# Designing a minibinder against an HU homolog

A surface that mixes charged side chains with hydrocarbon poses a chemical problem: covering nonpolar groups is favorable, but taking water away from charged ones is costly unless they find new partners. The DNA-binding protein HU homolog from Cyanidiaceae presents such a surface, here to a helical minibinder of 71 residues. All structures and outcomes below are computed rather than measured, with each edit judged by how a predictive model rates the interface.

Target sequence: MDKTELISAVAEKVGLSKKQVREVINEILSQIAKQLVLGQKVKLVGFGTFSKQYRAARDGRNPRTGERLIIPERHVVVFSPGSDLKQQVQEPMQQASQSQEDADNKQDDKKE

Starting binder: SEEEPARDFAAAYLYLAAALDEDPEDLRGERQEIYEILRENFPGLSPEETEEILDEELEEEVEEMEAALAQ

Predicted structure:
Amino acid sequence: MDKTELISAVAEKVGLSKKQVREVINEILSQIAKQLVLGQKVKLVGFGTFSKQYRAARDGRNPRTGERLIIPERHVVVFSPGSDLKQQVQEPMQQASQSQEDADNKQDDKKE
Amino acid sequence: SEEEPARDFAAAYLYLAAALDEDPEDLRGERQEIYEILRENFPGLSPEETEEILDEELEEEVEEMEAALAQ
Repeated sequence: MDKTELISAVAEKVGLSKKQVREVINEILSQIAKQLVLGQKVKLVGFGTFSKQYRAARDGRNPRTGERLIIPERHVVVFSPGSDLKQQVQEPMQQASQSQEDADNKQDDKKE
Repeated sequence: SEEEPARDFAAAYLYLAAALDEDPEDLRGERQEIYEILRENFPGLSPEETEEILDEELEEEVEEMEAALAQ
């Protein structure tokens, strides 16, 4: 699922236009990035925490050309999933056609 | 100056945006949108400074995505 598909699914679910949802998603990402620049973590309860880690400058290589380069010091984003999200990832995919706990009955038919 | 915060912001934003894309070409397609976001957040940078920072950080993120696809 790419960004455009995600926007479409959210727009349909919440009854907003795709343009509005794109603006909301971009602003969420901007606000997260802004807080990380300030050295703050962003915690989304039930989902996870975004934080910034410092990476010192280091030697590297372009994997396509082999060209030697210095990877400059930089900050990178780290996302740490919360326990609810980790638990959801372990759930069986029978809810993938989700909306759909009713599909459990049909899923039993499919096994046959 | 706004150069270092803008670079940090671009790196963070591109990492988050790349998580929503399945391949580097989709991320490259967002360049203009990301450029405008940088201009809004760092109006003290010139357009050329903004493009330079964006293109550097975008290429690094694309390289990471390409490396992940090549495995």

Every edit is in the binder, and each mutant is made from, and compared with, the best design so far. Edits carry forward only where stated.

## Polar side chains along the binder

What does E22Q do in the loop after the binder's first helix? Predicted binding stays about the same. Glu22 only grazes the target's Met1, and glutamine does likewise, so the charge seems to matter little here.

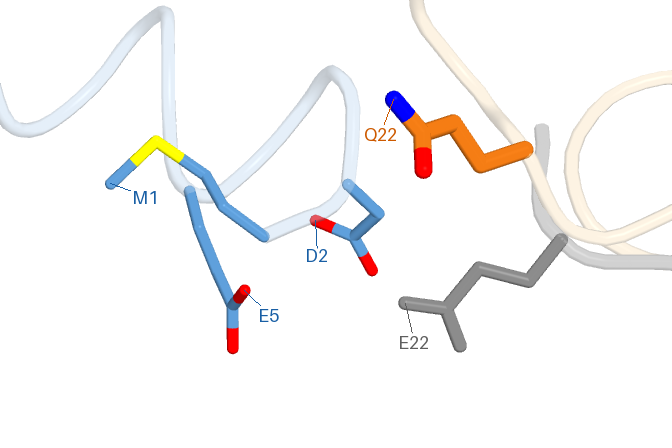
E22Q near target Met1, Asp2 and Glu5, with the old side chain in gray, the new one in orange and target residues in blue. Each close-up shows one of several predicted models, with close polar atoms joined by dashes; a bond that most other predictions lack is treated as absent in the text.

How does E33Y, in the second helix, affect the complex? It is predicted to destabilize it. Glu33 forms a salt bridge with the target's Lys3 and a hydrogen bond with its Asn26, whereas the tyrosine cannot be placed reliably. A neutral ring cannot replace an ion pair, which may account for the loss.

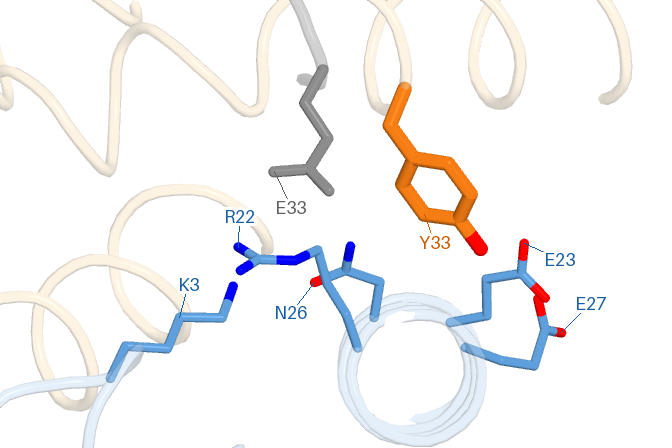
E33Y with target residues including Lys3, Arg22 and Asn26.

What follows from E63Q in the third helix? The modelled interaction is essentially unchanged. Neither glutamate nor glutamine keeps a consistent hold on the target in this design, so there is apparently little to gain or lose in the exchange.

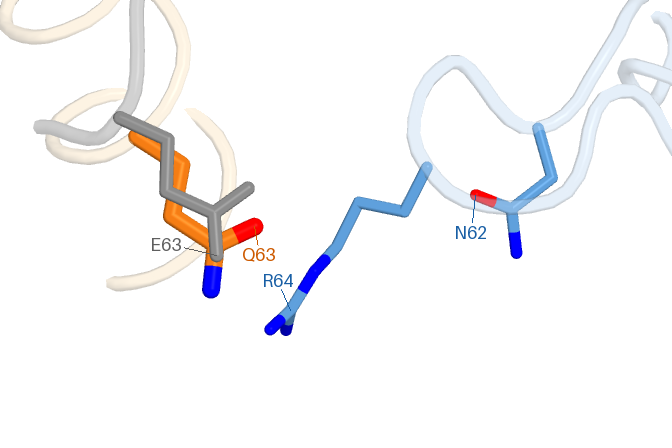
E63Q with target Asn62 and Arg64.

What happens when E30F and N41K enter the second helix together? Predicted binding is weaker. Glu30 pairs with the target's Lys3, and Asn41 hydrogen-bonds to the target's Lys34; the placement of both replacements is uncertain. Phenylalanine removes a complementary charge and lysine could bring a repelling one, but this mutant cannot show which edit is responsible.

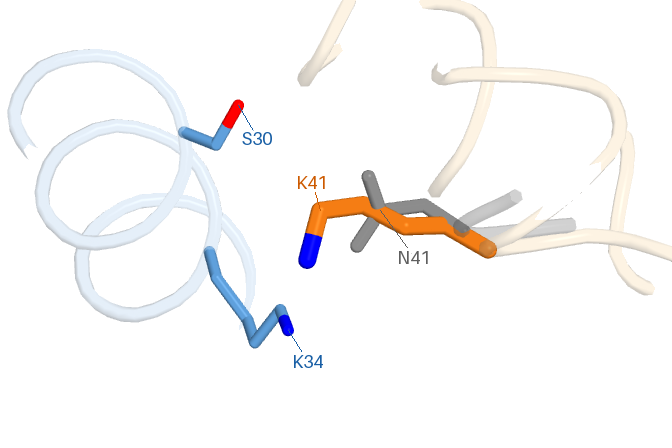
N41K laid onto the earlier design's pose, with target Ser30 and Lys34.

How does E60I fare in the third helix? It is predicted to stabilize the complex and is carried forward. Glu60 forms a salt bridge with the target's Arg74, while isoleucine rests against that same residue. Arginine has a hydrocarbon stem as well as a charged tip, and covering it may be worth more than an ion pair that competes with water.

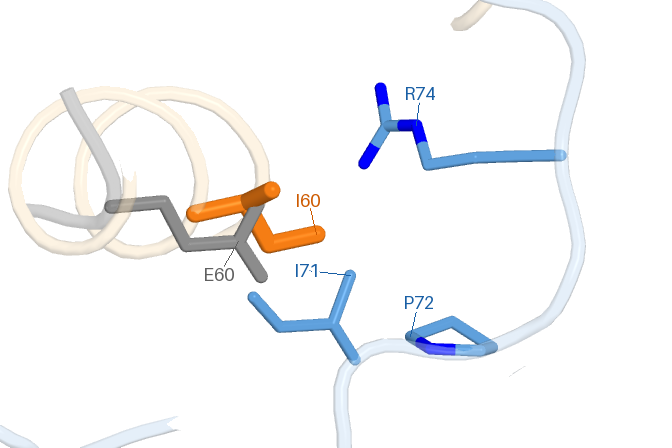
E60I with target Ile71, Pro72 and Arg74.

## The target helix around Asn26

What is the effect of Y13Q in the binder's first helix? The modelled interaction gets much weaker. Tyr13 hydrogen-bonds to the target's Asn26 and lies against its Leu29 and Ser30, but glutamine has no well-defined position. An amide can also form hydrogen bonds, so the missing piece is probably the ring's reach and broad surface.

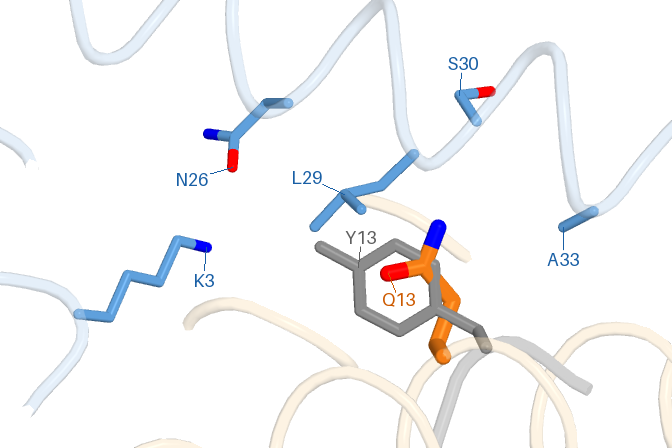
Y13Q with target residues including Asn26, Leu29 and Ser30.

And what of Y13L at the same position? Predicted binding is weaker than with tyrosine. Leucine still meets the target's Leu29 but loses the contacts with its Asn26 and Ser30. The setback is smaller than with glutamine, suggesting that nonpolar bulk does part of tyrosine's job.

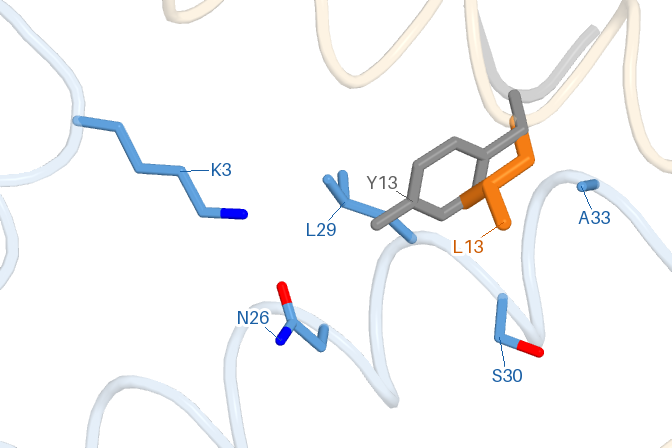
Y13L with target residues including Asn26, Leu29 and Ser30.

How does the complex respond to E33F? The edit is predicted to destabilize it greatly. In the best design so far, Glu33 forms salt bridges with the target's Lys3 and Arg22 and hydrogen-bonds to its Asn26. Phenylalanine, whose placement is unresolved, can make neither kind of bond. Together with the tyrosine mutant, this points to a site that prefers a carboxylate to an aromatic ring.

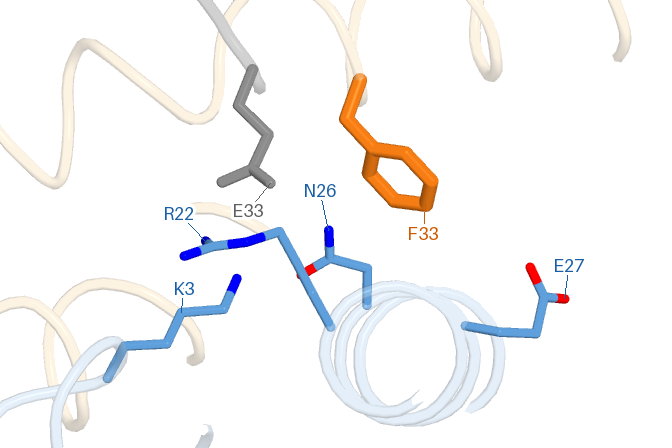
E33F with target Lys3, Arg22, Asn26 and Glu27.

## The target's strands and its Lys3

What does E63F do in the third helix? Predicted binding is much stronger, and the edit joins E60I in the best design so far. Before the edit, Glu63 now touches the target's Gly60 and Arg61 and hydrogen-bonds to the latter's backbone. Phenylalanine gives up that bond but spreads across target Gly60, Arg61, Asn62, Leu69 and Ile71. A flat ring can cover backbone and aliphatic side chains at once, which may explain why it helps where glutamine does not.

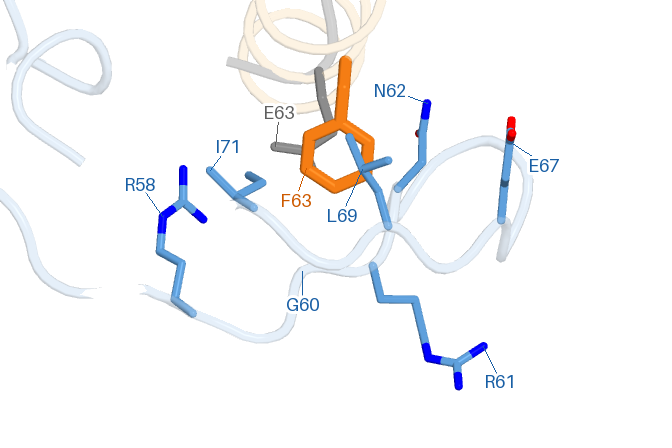
E63F with target residues including Gly60, Arg61, Asn62, Leu69 and Ile71.

What comes of the charge reversal E30R? The modelled interaction gets far weaker. The salt bridge to the target's Lys3 gives way to an arginine pressed against that lysine, positive beside positive. The binder's Glu33 also loses its salt bridge to target Arg22, so the likely repulsion seems to disturb a neighbor too.

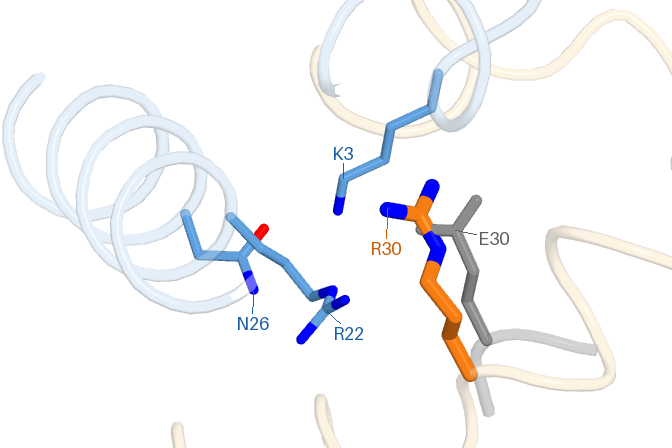
E30R with target Lys3, Arg22 and Asn26.

How does I60L, an exchange of isomers, turn out? It is predicted to destabilize the complex. Leucine touches the target's Pro72 and Arg74 just as isoleucine does, so these contacts do not explain the result. Elsewhere, binder Phe63 loses touch with target Gly60, and binder Glu22 with target Asp2. The different branching may shift how the binder sits.

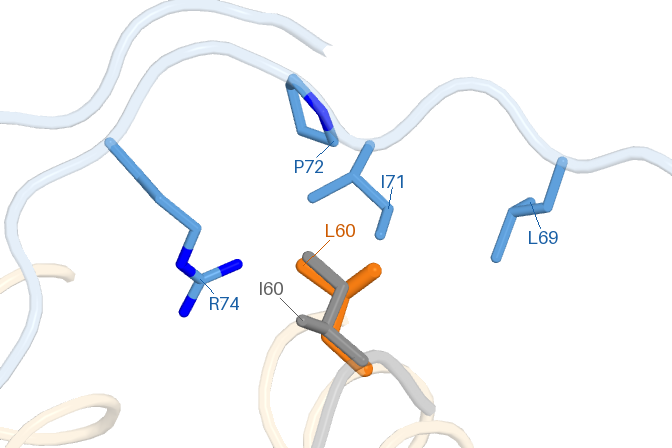
I60L with target Leu69, Ile71, Pro72 and Arg74.

What does L20M bring to the end of the first helix? Predicted binding holds about level, so leucine stays. Both residues lie against the target's Lys3 and make a backbone-to-backbone hydrogen bond with it. Methionine also reaches target Ile25 and Leu29, and binder Glu66 gains a hydrogen bond to target Asn62. The cost of ordering a flexible side chain perhaps offsets the added contacts.

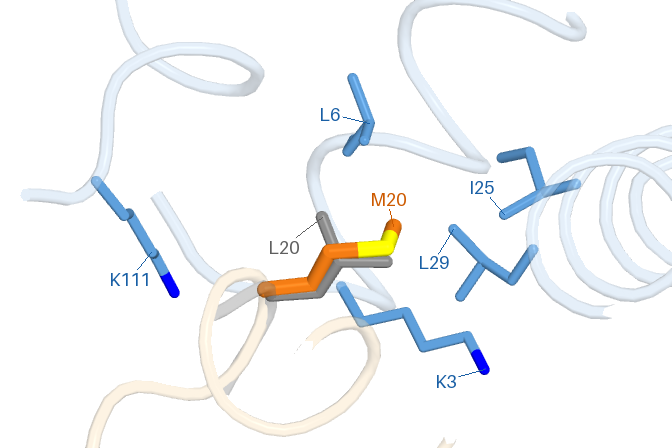
L20M with target residues including Lys3, Leu6, Ile25 and Leu29.

## The binder's periphery and first helix

What is the result of D23N in the binder's loop? The modelled interaction hardly moves. Neither the acid nor the amide has a lasting contact with the target, consistent with a position outside the interface.

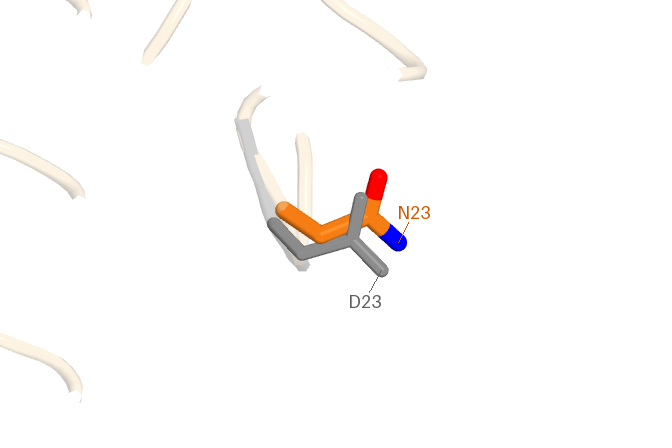
D23N, with no target residue near enough to be drawn.

How does E49V, early in the third helix, compare? The complex is predicted to be about as stable as before. Neither glutamate nor valine engages the target steadily. A hydrogen bond again appears between binder Glu66 and target Asn62, without evident benefit.

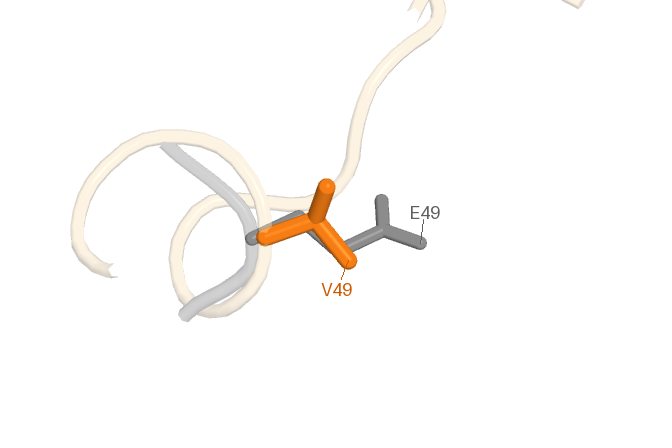
E49V, with no target residue within drawing range.

What happens with D21E in the loop? The modelled interaction gets stronger, and the edit is kept. Asp21 just brushes the target's Lys3, whereas the longer glutamate sits near the target's Asp2, a like charge. Meanwhile binder Glu22 is no longer close to that aspartate. One unfavorable pairing replaces another, so the contacts leave the gain unexplained.

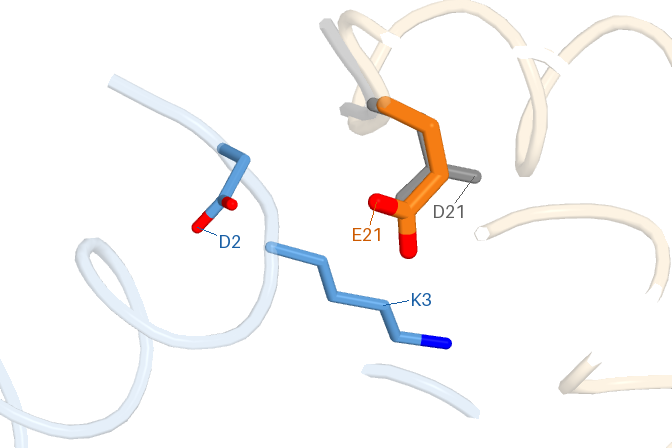
D21E with target Asp2 and Lys3.

What do D8E and E61V do together? They are predicted to stabilize the complex, and both are carried forward. Asp8 only skims the target's Val37, Lys52 and His75, while Glu8 settles against that valine. Binder position 61 has no steady partner before or after. Binder Tyr15 gains contact with target Val76, and binder Leu16 with target Ala33 and Val77, though binder Phe63 leaves target Ile71. The first helix may be seated more closely, but neither edit can be credited alone.

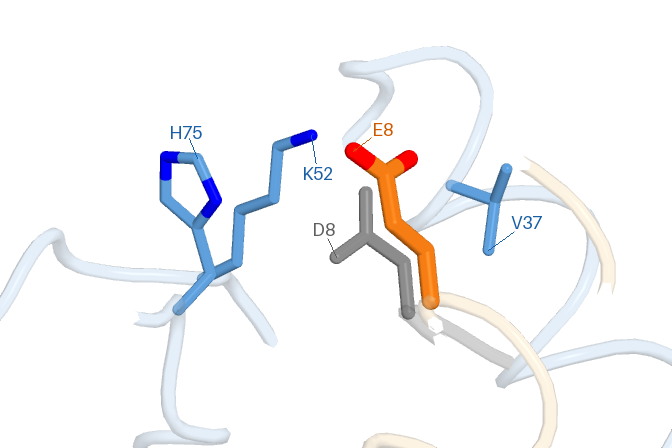
D8E with target Val37, Lys52 and His75.

What is the consequence of Y15M in the first helix? Predicted binding is much the same, and tyrosine is retained. Methionine covers the target's Val76 and Val77 as the ring does, suggesting that nonpolar bulk suffices here. Binder Leu16 stops touching target Ala33, and binder Glu33 no longer lies against target Arg22, at no clear cost.

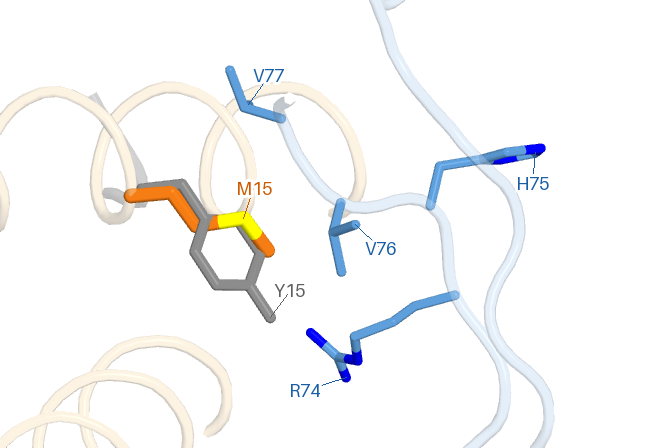
Y15M with target Arg74, His75, Val76 and Val77.

## The interface as a whole

The best design overall carries D8E, D21E, E60I, E61V and E63F. Its predicted binding is far stronger than that of the starting binder, and its interface is modelled with confidence.

Final binder: SEEEPAREFAAAYLYLAAALEEDPEDLRGERQEIYEILRENFPGLSPEETEEILDEELEIVVFEMEAALAQ

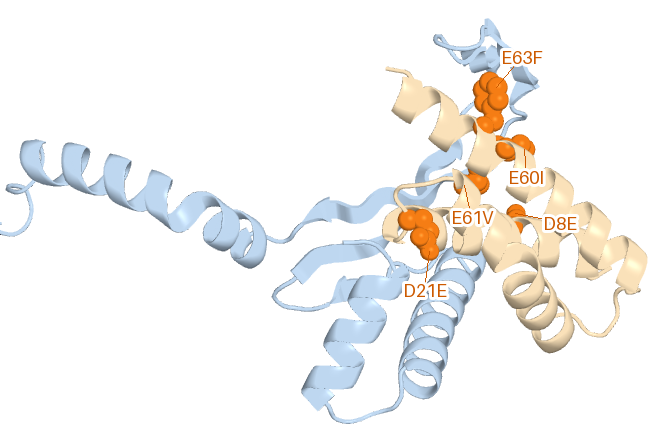
The final complex, with the target in pale blue, the binder in pale orange and side chains that differ from the start as orange spheres.

The predictions favor a largely nonpolar face on the binder's first helix. Its Phe9, Ala12 and Leu16, none tested by an edit, cover a patch that includes target Leu29, Ile32, Ala33 and Phe50. Binder position 13 does best with tyrosine, which combines packing with a hydrogen bond to target Asn26, while position 15 accepts tyrosine or methionine.

On the second helix they favor acids, with Glu30 facing target Lys3 and Glu33 facing target Arg22 and Asn26. On the third they favor shaped hydrophobic side chains: Ile60 against target Ile71, Pro72 and Arg74, and especially Phe63 across target Gly60, Arg61 and Leu69. The binder's Glu21, and its Glu8 and Val61 as a pair, are also preferred, for less certain reasons.

The changes to avoid, by these predictions, are aromatic rings at binder position 33, arginine at 30, glutamine or leucine at 13, leucine in place of isoleucine at 60, and the combination of Phe30 with Lys41.